Client: How does a binder hold a site where a cluster of glutamates lies beside exposed backbone and hydrophobic side chains? The target is a bacterial 8-oxo-dGTP diphosphatase, and the design is a 67-residue minibinder.

Target: MKHVTVAAAILIKDGKVFSAQRKDFGEMAKRWEFPGGKLEEGESGEAAIVREIKEELDTDIRVIKYLSTVEYQYKTFSITMSGYLCEILAGDLVLSEHLCAKWLGKDELYSVPWADADIPLVQAIEGMLV

Starting binder: QSPFEEVRAQLRPGASEAELRRLSRRAFRAYYAMAQGRPPPADSVNPEITQRLMRDFDRELAAVLAQ

Computed backbone of the complex, before any changes:
């Protein structure tokens, strides 16, 4: 059974959270997620998320704090995902890996089909939205 | 030179999937900009257009790398 360890960036601005739609490929095709990616060998979750957001969205961030870690079993793989609250230092979130993205307010939060593993993190941060 | 040939030119023998992905992400932004006049902005991009361009990009990149 394949296992991946990933970090996810939770970006909140003006009471809205950033969510991005996955490519139409694989088990989680077109699902919405907090952007991020796999940790590389010897890489901390904080370092991984800073690197991944620069690579995926051409955007510089810093980590504000660790929120929590989700363990989830998909059909074809298992995932350990650590979520980090982050802030944008520079950049315009230019896509390269996602089909589209949205800033979701409180009333819009569940208007997109979140990937299953992301749901516990969505629940954890919904009180921060307006 | 095309975004596909730039990936091929920069990709070293034995390169990891991570290295290919980094090169591909940069190249896709250029590819998208050539087709749409600007890079894919998160707040206004049409997902159907992005999906088509990603499929076309991935297909052409695979063909170029297989040569």
């Amino acid at each position: 059974m394949k296992h991946v360890t990933v970090a996810a960036a939770i970006l909140i601005k003006d009471g809205k959270v950033f969510s991005a739609q996955r490519k139409d490929f694989g088990e989680m095709a077109k699902r919405w997620e907090f952007p991020g990616g796999k940790l590389e060998e010897g890489e901390s979750g904080e370092a991984a998320i800073v690197r991944e957001i620069k690579e995926e969205l051409d955007t510089d961030i810093r980590v504000i704090k660790y929120l929590s870690t989700v363990e989830y079993q998909y059909k074809t793989f298992s995932i350990t995902m650590s979520g980090y609250l982050c802030e944008i230092l520079a950049g315009d979130l230019v896509l390269s890996e996602h089909l589209c993205a949205k800033w979701l307010g409180k009333d819009e939060l569940y208007s997109v089909p979140w990937a299953d593993a992301d749901i516990p993190l969505v629940q954890a941060i919904e009180g921060m939205l307006v | 030179q095309s975004p596909f040939e730039e990936v091929r030119a920069q990709l070293r023998p034995g390169a990891s999937e991570a290295e290919l992905r980094r090169l591909s992400r940069r190249a896709f932004r250029a590819y998208y900009a050539m087709a749409q006049g600007r890079p894919p902005p998160a707040d206004s991009v049409n997902p159907e257009i992005t999906q088509r361009l990603m499929r076309d990009f991935d297909r052409e990149l695979a063909a170029v790398l297989a040569q």

Consultant: It has to replace the water around those polar groups while covering the nonpolar ones. All structures and binding effects discussed here are inferred by computation, not observed. Binder helix 2 faces target E52, E55, E56 and E97, the following loop runs along target L93 to L95, and helix 3 meets target K23 and L99. The best design so far serves as the parent sequence for each candidate.

Client: What does A27G/S44Q do?

Consultant: The predicted effect is positive, and both swaps are kept. Neither position, in helix 2 and the loop respectively, touches the target steadily before or after. Binder D43 gains packing against target W103, while binder P40 leaves target V94 and L95. These shifts don't clearly explain the gain.

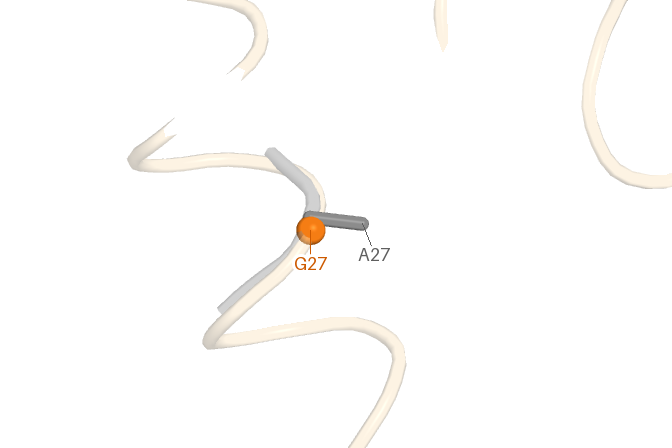
A27G, with the old side chain gray and the new orange; target residues, blue in close-ups, are too distant to be drawn. Each close-up shows one of several predicted models, with close polar atoms joined by dashes; a bond that most other predictions lack is treated as absent in the text.

Client: And S2T/P41T?

Consultant: This has a large positive predicted effect and becomes the parent sequence. Position 2 still lacks steady contact, but T41 in the loop now rests against target D92. Binder R29 gains a hydrogen bond to target L95's backbone, and binder R21 and P40 pack against target E97 and V94 respectively, while contacts with target A101 and W103 go. The loop may sit better, though neither swap is isolated.

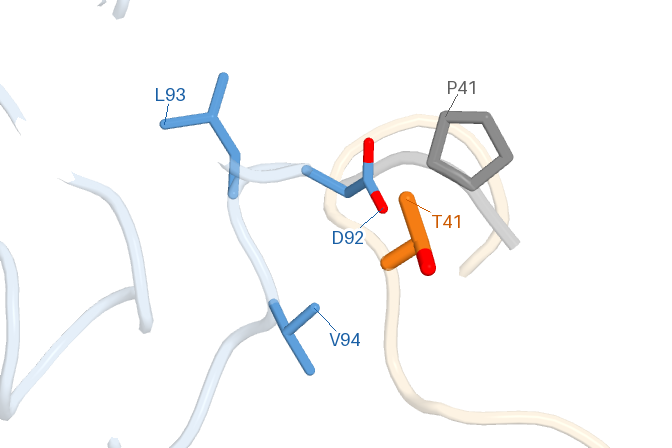
P41T beside target D92, L93 and V94.

Client: What about R21N/R25N in helix 2?

Consultant: The predicted effect is strongly negative. In the parent sequence, both arginines form salt bridges with target E97, and R25 also pairs with target E52, E55 and E56. The candidate cannot be placed reliably. Short, neutral asparagines probably lack the reach and charge this cluster needs.

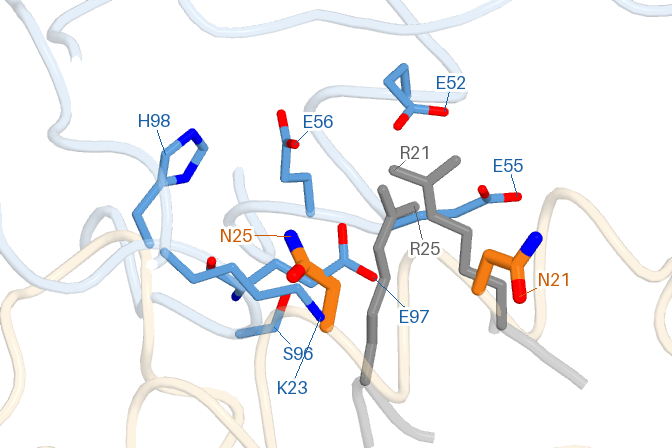
R21N/R25N overlaid on the parent pose, near target E52, E55, E56 and E97.

Client: How does P47Y/D58T fare?

Consultant: It too is strongly negative in the prediction. In helix 3, P47 lies against target L99 and C100, while D58 only grazes target K23. No dependable binding mode remains after the swaps. Tyrosine may be too bulky for the proline's place, but either swap could be responsible.

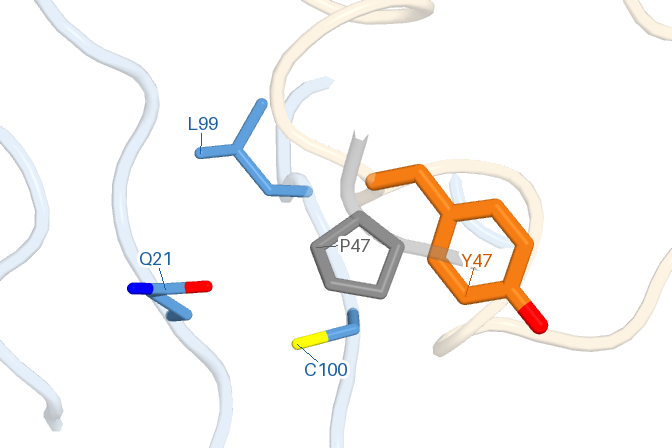
P47Y overlaid on the parent pose, with target Q21, L99 and C100.

Client: What happens with F28N/N46Q?

Consultant: A large negative effect is predicted. Binder position 28 trades packing on target S96 for a hydrogen bond to its backbone. Loop position 46, formerly just brushing target L99, bonds to the backbone of target L95, H98 and L99. Meanwhile binder R29 loses its bonds to target E56 and V94. New hydrogen bonds may not repay the loss of existing contacts.

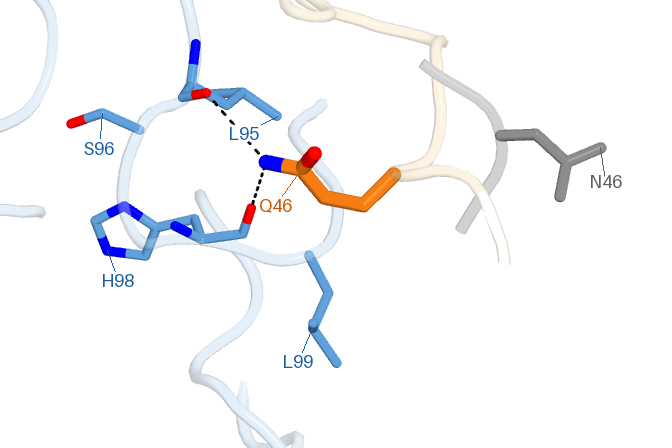
N46Q near target L95, S96, H98 and L99, with the old binder overlaid on the new pose.

Client: And R25K/R29Y?

Consultant: The predicted effect is strongly negative. Alongside the salt bridges of binder R25, the parent sequence uses R29 to hydrogen-bond to the backbone of target E55, E56, V94 and L95. The candidate's placement is uncertain. Lysine keeps the charge, but neither replacement has arginine's broad fan of hydrogen-bond donors, which plausibly matters here.

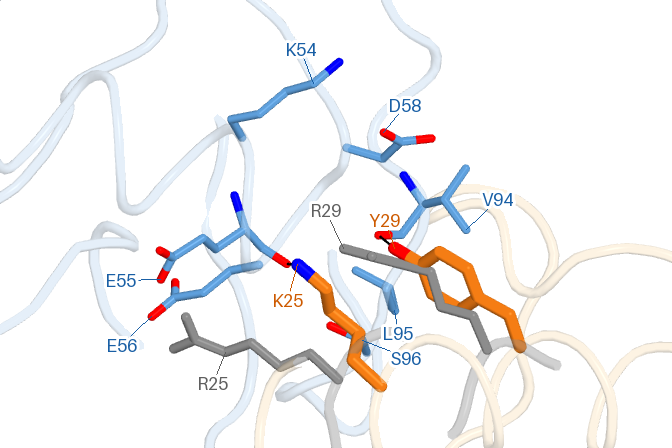
R25K/R29Y with target E55, E56, D58, V94 and S96.

Client: What does R22K/Q51G change?

Consultant: Its predicted effect is neutral, so the parent sequence stays. K22 in helix 2 still lies against target E55 but lacks the arginine's salt bridges to target E40 and E55. G51 in helix 3 gives up a hydrogen bond to target D24. Those polar contacts appear dispensable.

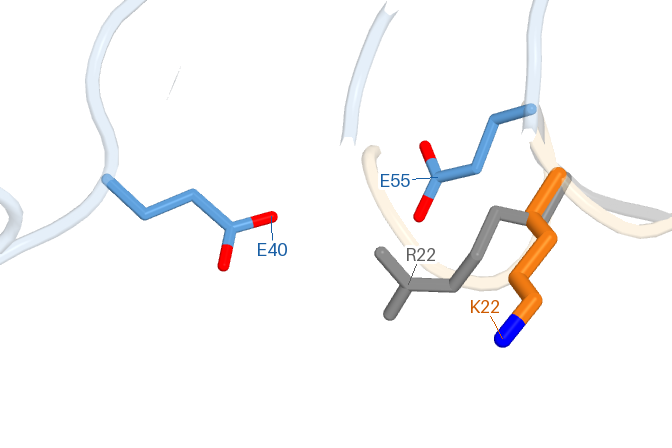
R22K beside target E40 and E55.

Client: How about T41R/M54F?

Consultant: Little change is predicted, and neither swap is kept. Arginine rests against target D92 as threonine does. In helix 3, F54 retains methionine's contacts with target K23, E97 and H98 and adds target S96 and L99. Binder R21 and R29 lose some contacts, which might offset that.

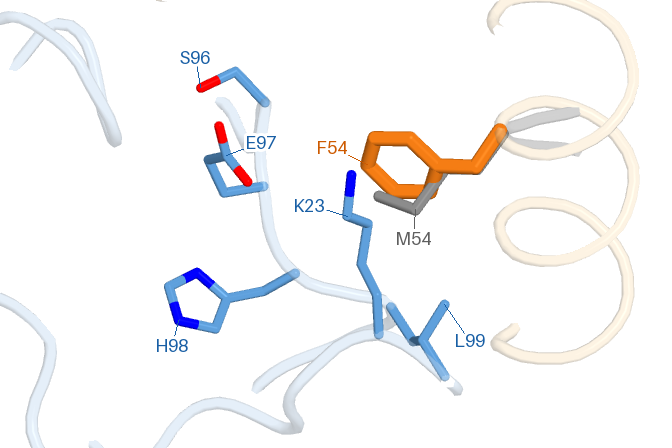
M54F among target K23, S96, E97, H98 and L99.

Client: What does F4P do?

Consultant: The predicted effect is positive, making this the parent sequence. Position 4 is in helix 1, and neither residue has a lasting target contact. Binder R21 loses its salt bridge with target E97, and binder R29 its bond to target L95. The contacts don't explain the improvement.

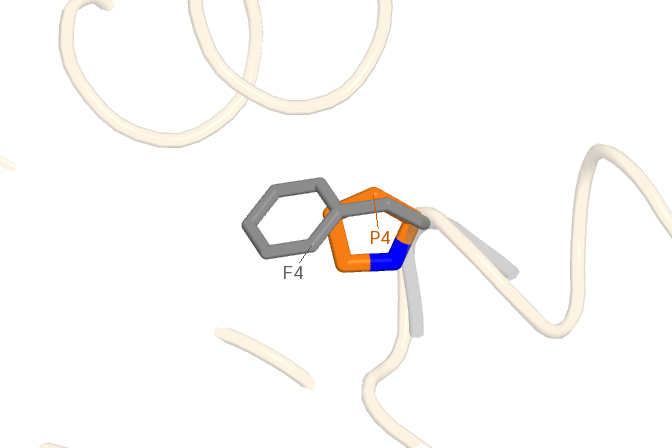
F4P, with no target residue near enough to be drawn.

Client: And M54F by itself?

Consultant: It is neutral in the prediction and is left out. The ring again adds target S96 and L99 to methionine's contacts, and binder R29 gains a hydrogen bond to target S96. Either hydrophobic side chain seems to suit this spot, with no evident reward for touching more.

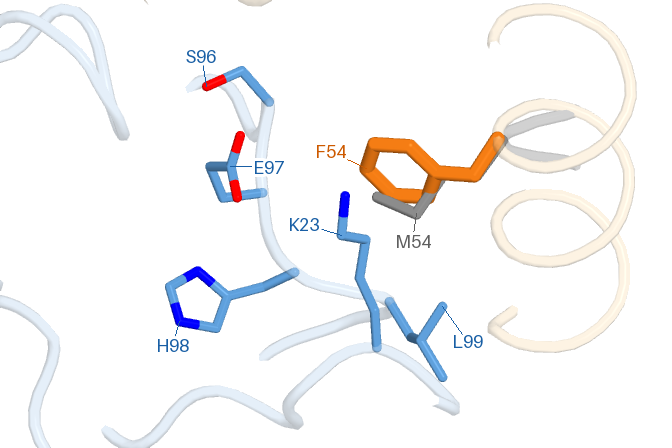
M54F against target K23 and S96 to L99.

Client: What about F28D?

Consultant: This swap alone has a large negative predicted effect. Phenylalanine covers target S96, whereas the aspartate candidate finds no convincing placement. It removes a broad nonpolar face and puts negative charge near an acidic patch, and both may contribute.

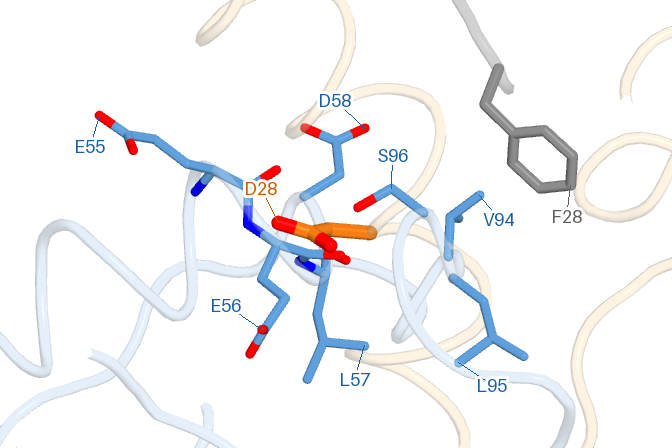
F28D overlaid on the parent pose, near target E55, E56, D58 and S96.

Client: How does R21I/D43Y do?

Consultant: The predicted effect is strongly negative. In the parent sequence, R21 only skims target E97, and loop residue D43 only skims target A101. The candidate has no reliable pose, a loss that such faint contacts don't explain.

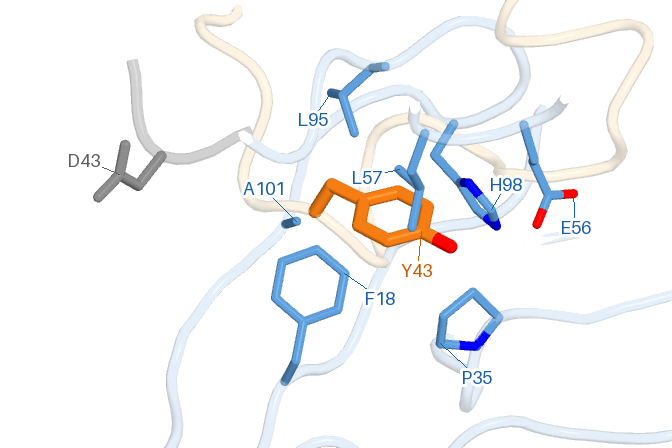
D43Y overlaid on the parent pose, with target F18, L95, H98 and A101.

Client: And F28T/V45Y?

Consultant: Again the prediction is strongly negative. F28 normally lies on target S96, and loop residue V45 against target L95 and C100, but the candidate cannot be positioned with confidence. Threonine may cover too little, consistent with the other small polar replacements at 28, and tyrosine may crowd the loop.

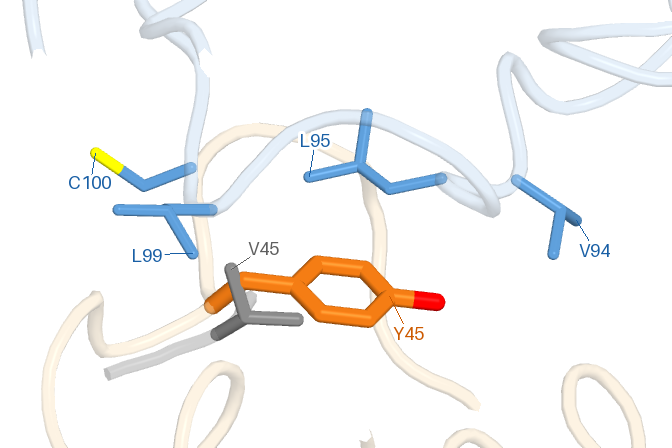
V45Y beside target V94, L95, L99 and C100.

Client: What comes of A42L/T50A?

Consultant: A large negative effect is predicted. Binder A42 nestles against target F18, L93 and L95, with a main-chain hydrogen bond to L93. Leucine loses that bond and meets target F18, A101 and W103, suggesting that its bulk displaces the loop. In helix 3, A50 still touches target L99 but has no hydroxyl to bond to its backbone. Either loss could matter.

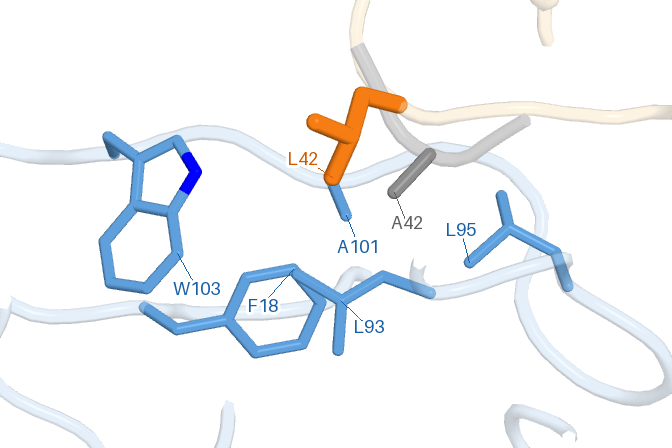
A42L among target F18, L93, L95, A101 and W103.

Client: What about D58E on the binder?

Consultant: The predicted effect is neutral, and the parent sequence stands. The longer side chain turns a glancing contact with target K23 into a salt bridge. Exposed ion pairs often barely repay the cost of shedding water, which may apply here.

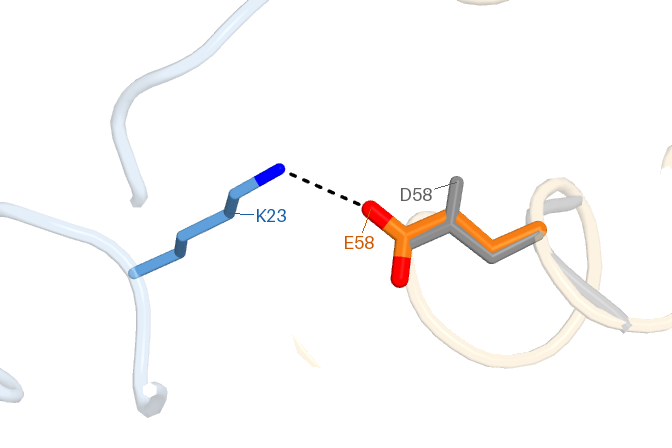
Binder D58E beside target K23.

Client: And Q51A?

Consultant: Essentially no effect is predicted, so it isn't adopted. Glutamine leans on target L99, which alanine hardly reaches. As with the earlier glycine, this suggests that the side chain contributes little.

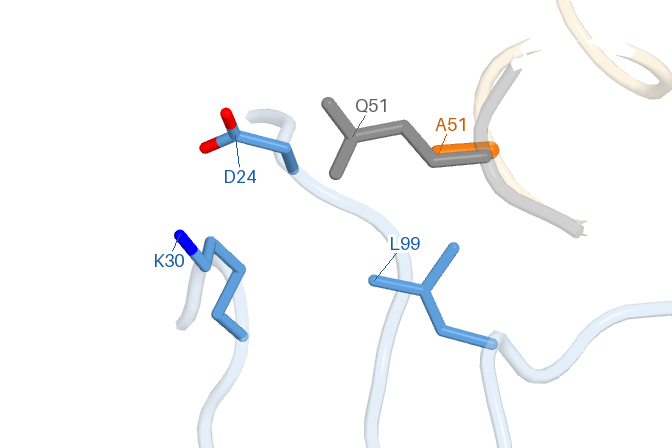
Q51A near target D24, K30 and L99.

Client: How does P40S/A42S fare?

Consultant: Its predicted effect is strongly negative. Binder P40 sits against target V94 and L95, and the backbones of P40 and A42 bond to those of target L95 and L93 respectively. With serines, the pose is unresolved. Serine could make the same backbone bonds, so lost rigidity or nonpolar packing is a plausible cause.

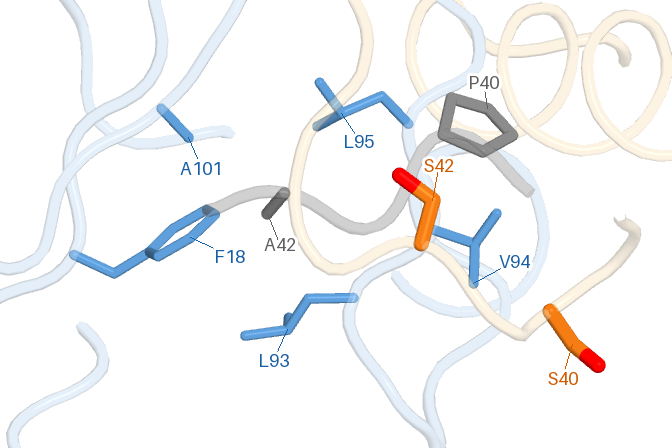
P40S/A42S overlaid on the parent pose, with target F18, L93, V94 and L95.

Client: What does R25S/R29Y do?

Consultant: The predicted effect is large and negative. S25 hydrogen-bonds to target S96 and the backbone of target E55, but the arginine's salt bridges are gone. Y29 keeps only packing against target V94. Binder R21 now pairs with target E52, E55 and E56, apparently without making up for the missing arginines.

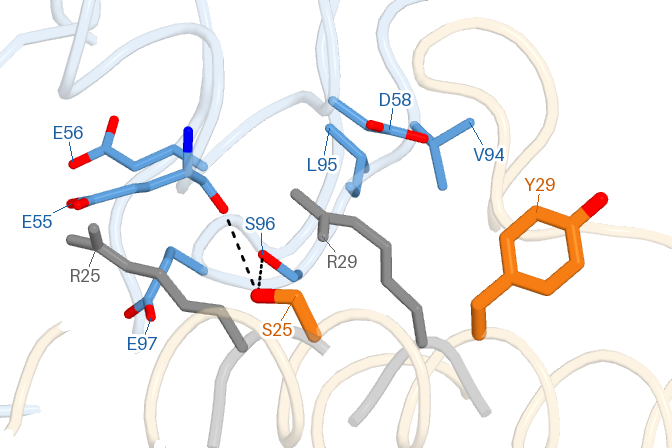
R25S/R29Y with target E55, E56, V94, S96 and E97.

Client: Which design comes out best overall?

Consultant: The one carrying S2T/F4P/A27G/P41T/S44Q. Its predicted effect relative to the start is strongly positive, and its interface is modelled with confidence. None of the swapped residues has a steady target contact in that final model, so their benefit may be indirect.

Final binder: QTPPEEVRAQLRPGASEAELRRLSRRGFRAYYAMAQGRPPTADQVNPEITQRLMRDFDRELAAVLAQ

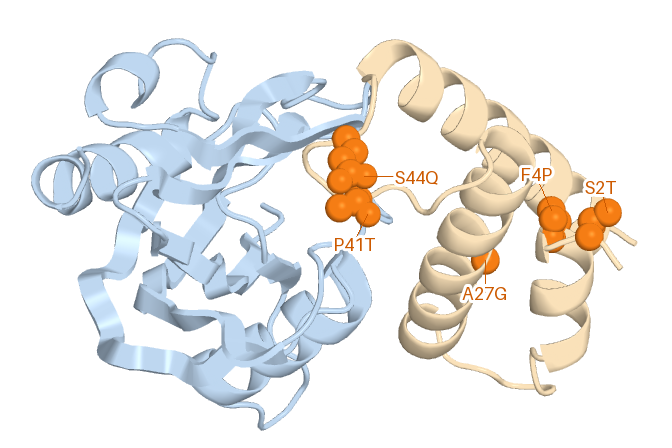
The final complex, with the target pale blue, the binder pale orange and side chains that differ from the start as orange spheres.

Client: So what does this target want from a binder?

Consultant: The predictions favor arginine at binder position 25 for the glutamate cluster, arginine at 29 for the neighboring backbone, and phenylalanine at 28 over target S96. They favor compact nonpolar residues, binder P40, A42, V45 and P47, along target F18, L93 to L95, L99 and C100, with binder T50 offering a hydroxyl to target L99's backbone. Apart from F28, these preferences rest on paired swaps.

Binder position 54 accepts methionine or phenylalanine, and 22, 41, 51 and 58 each tolerate some change. The predictions argue against acid at 28, replacing the central arginines, or putting bulky or polar side chains where the loop fits closely against the target.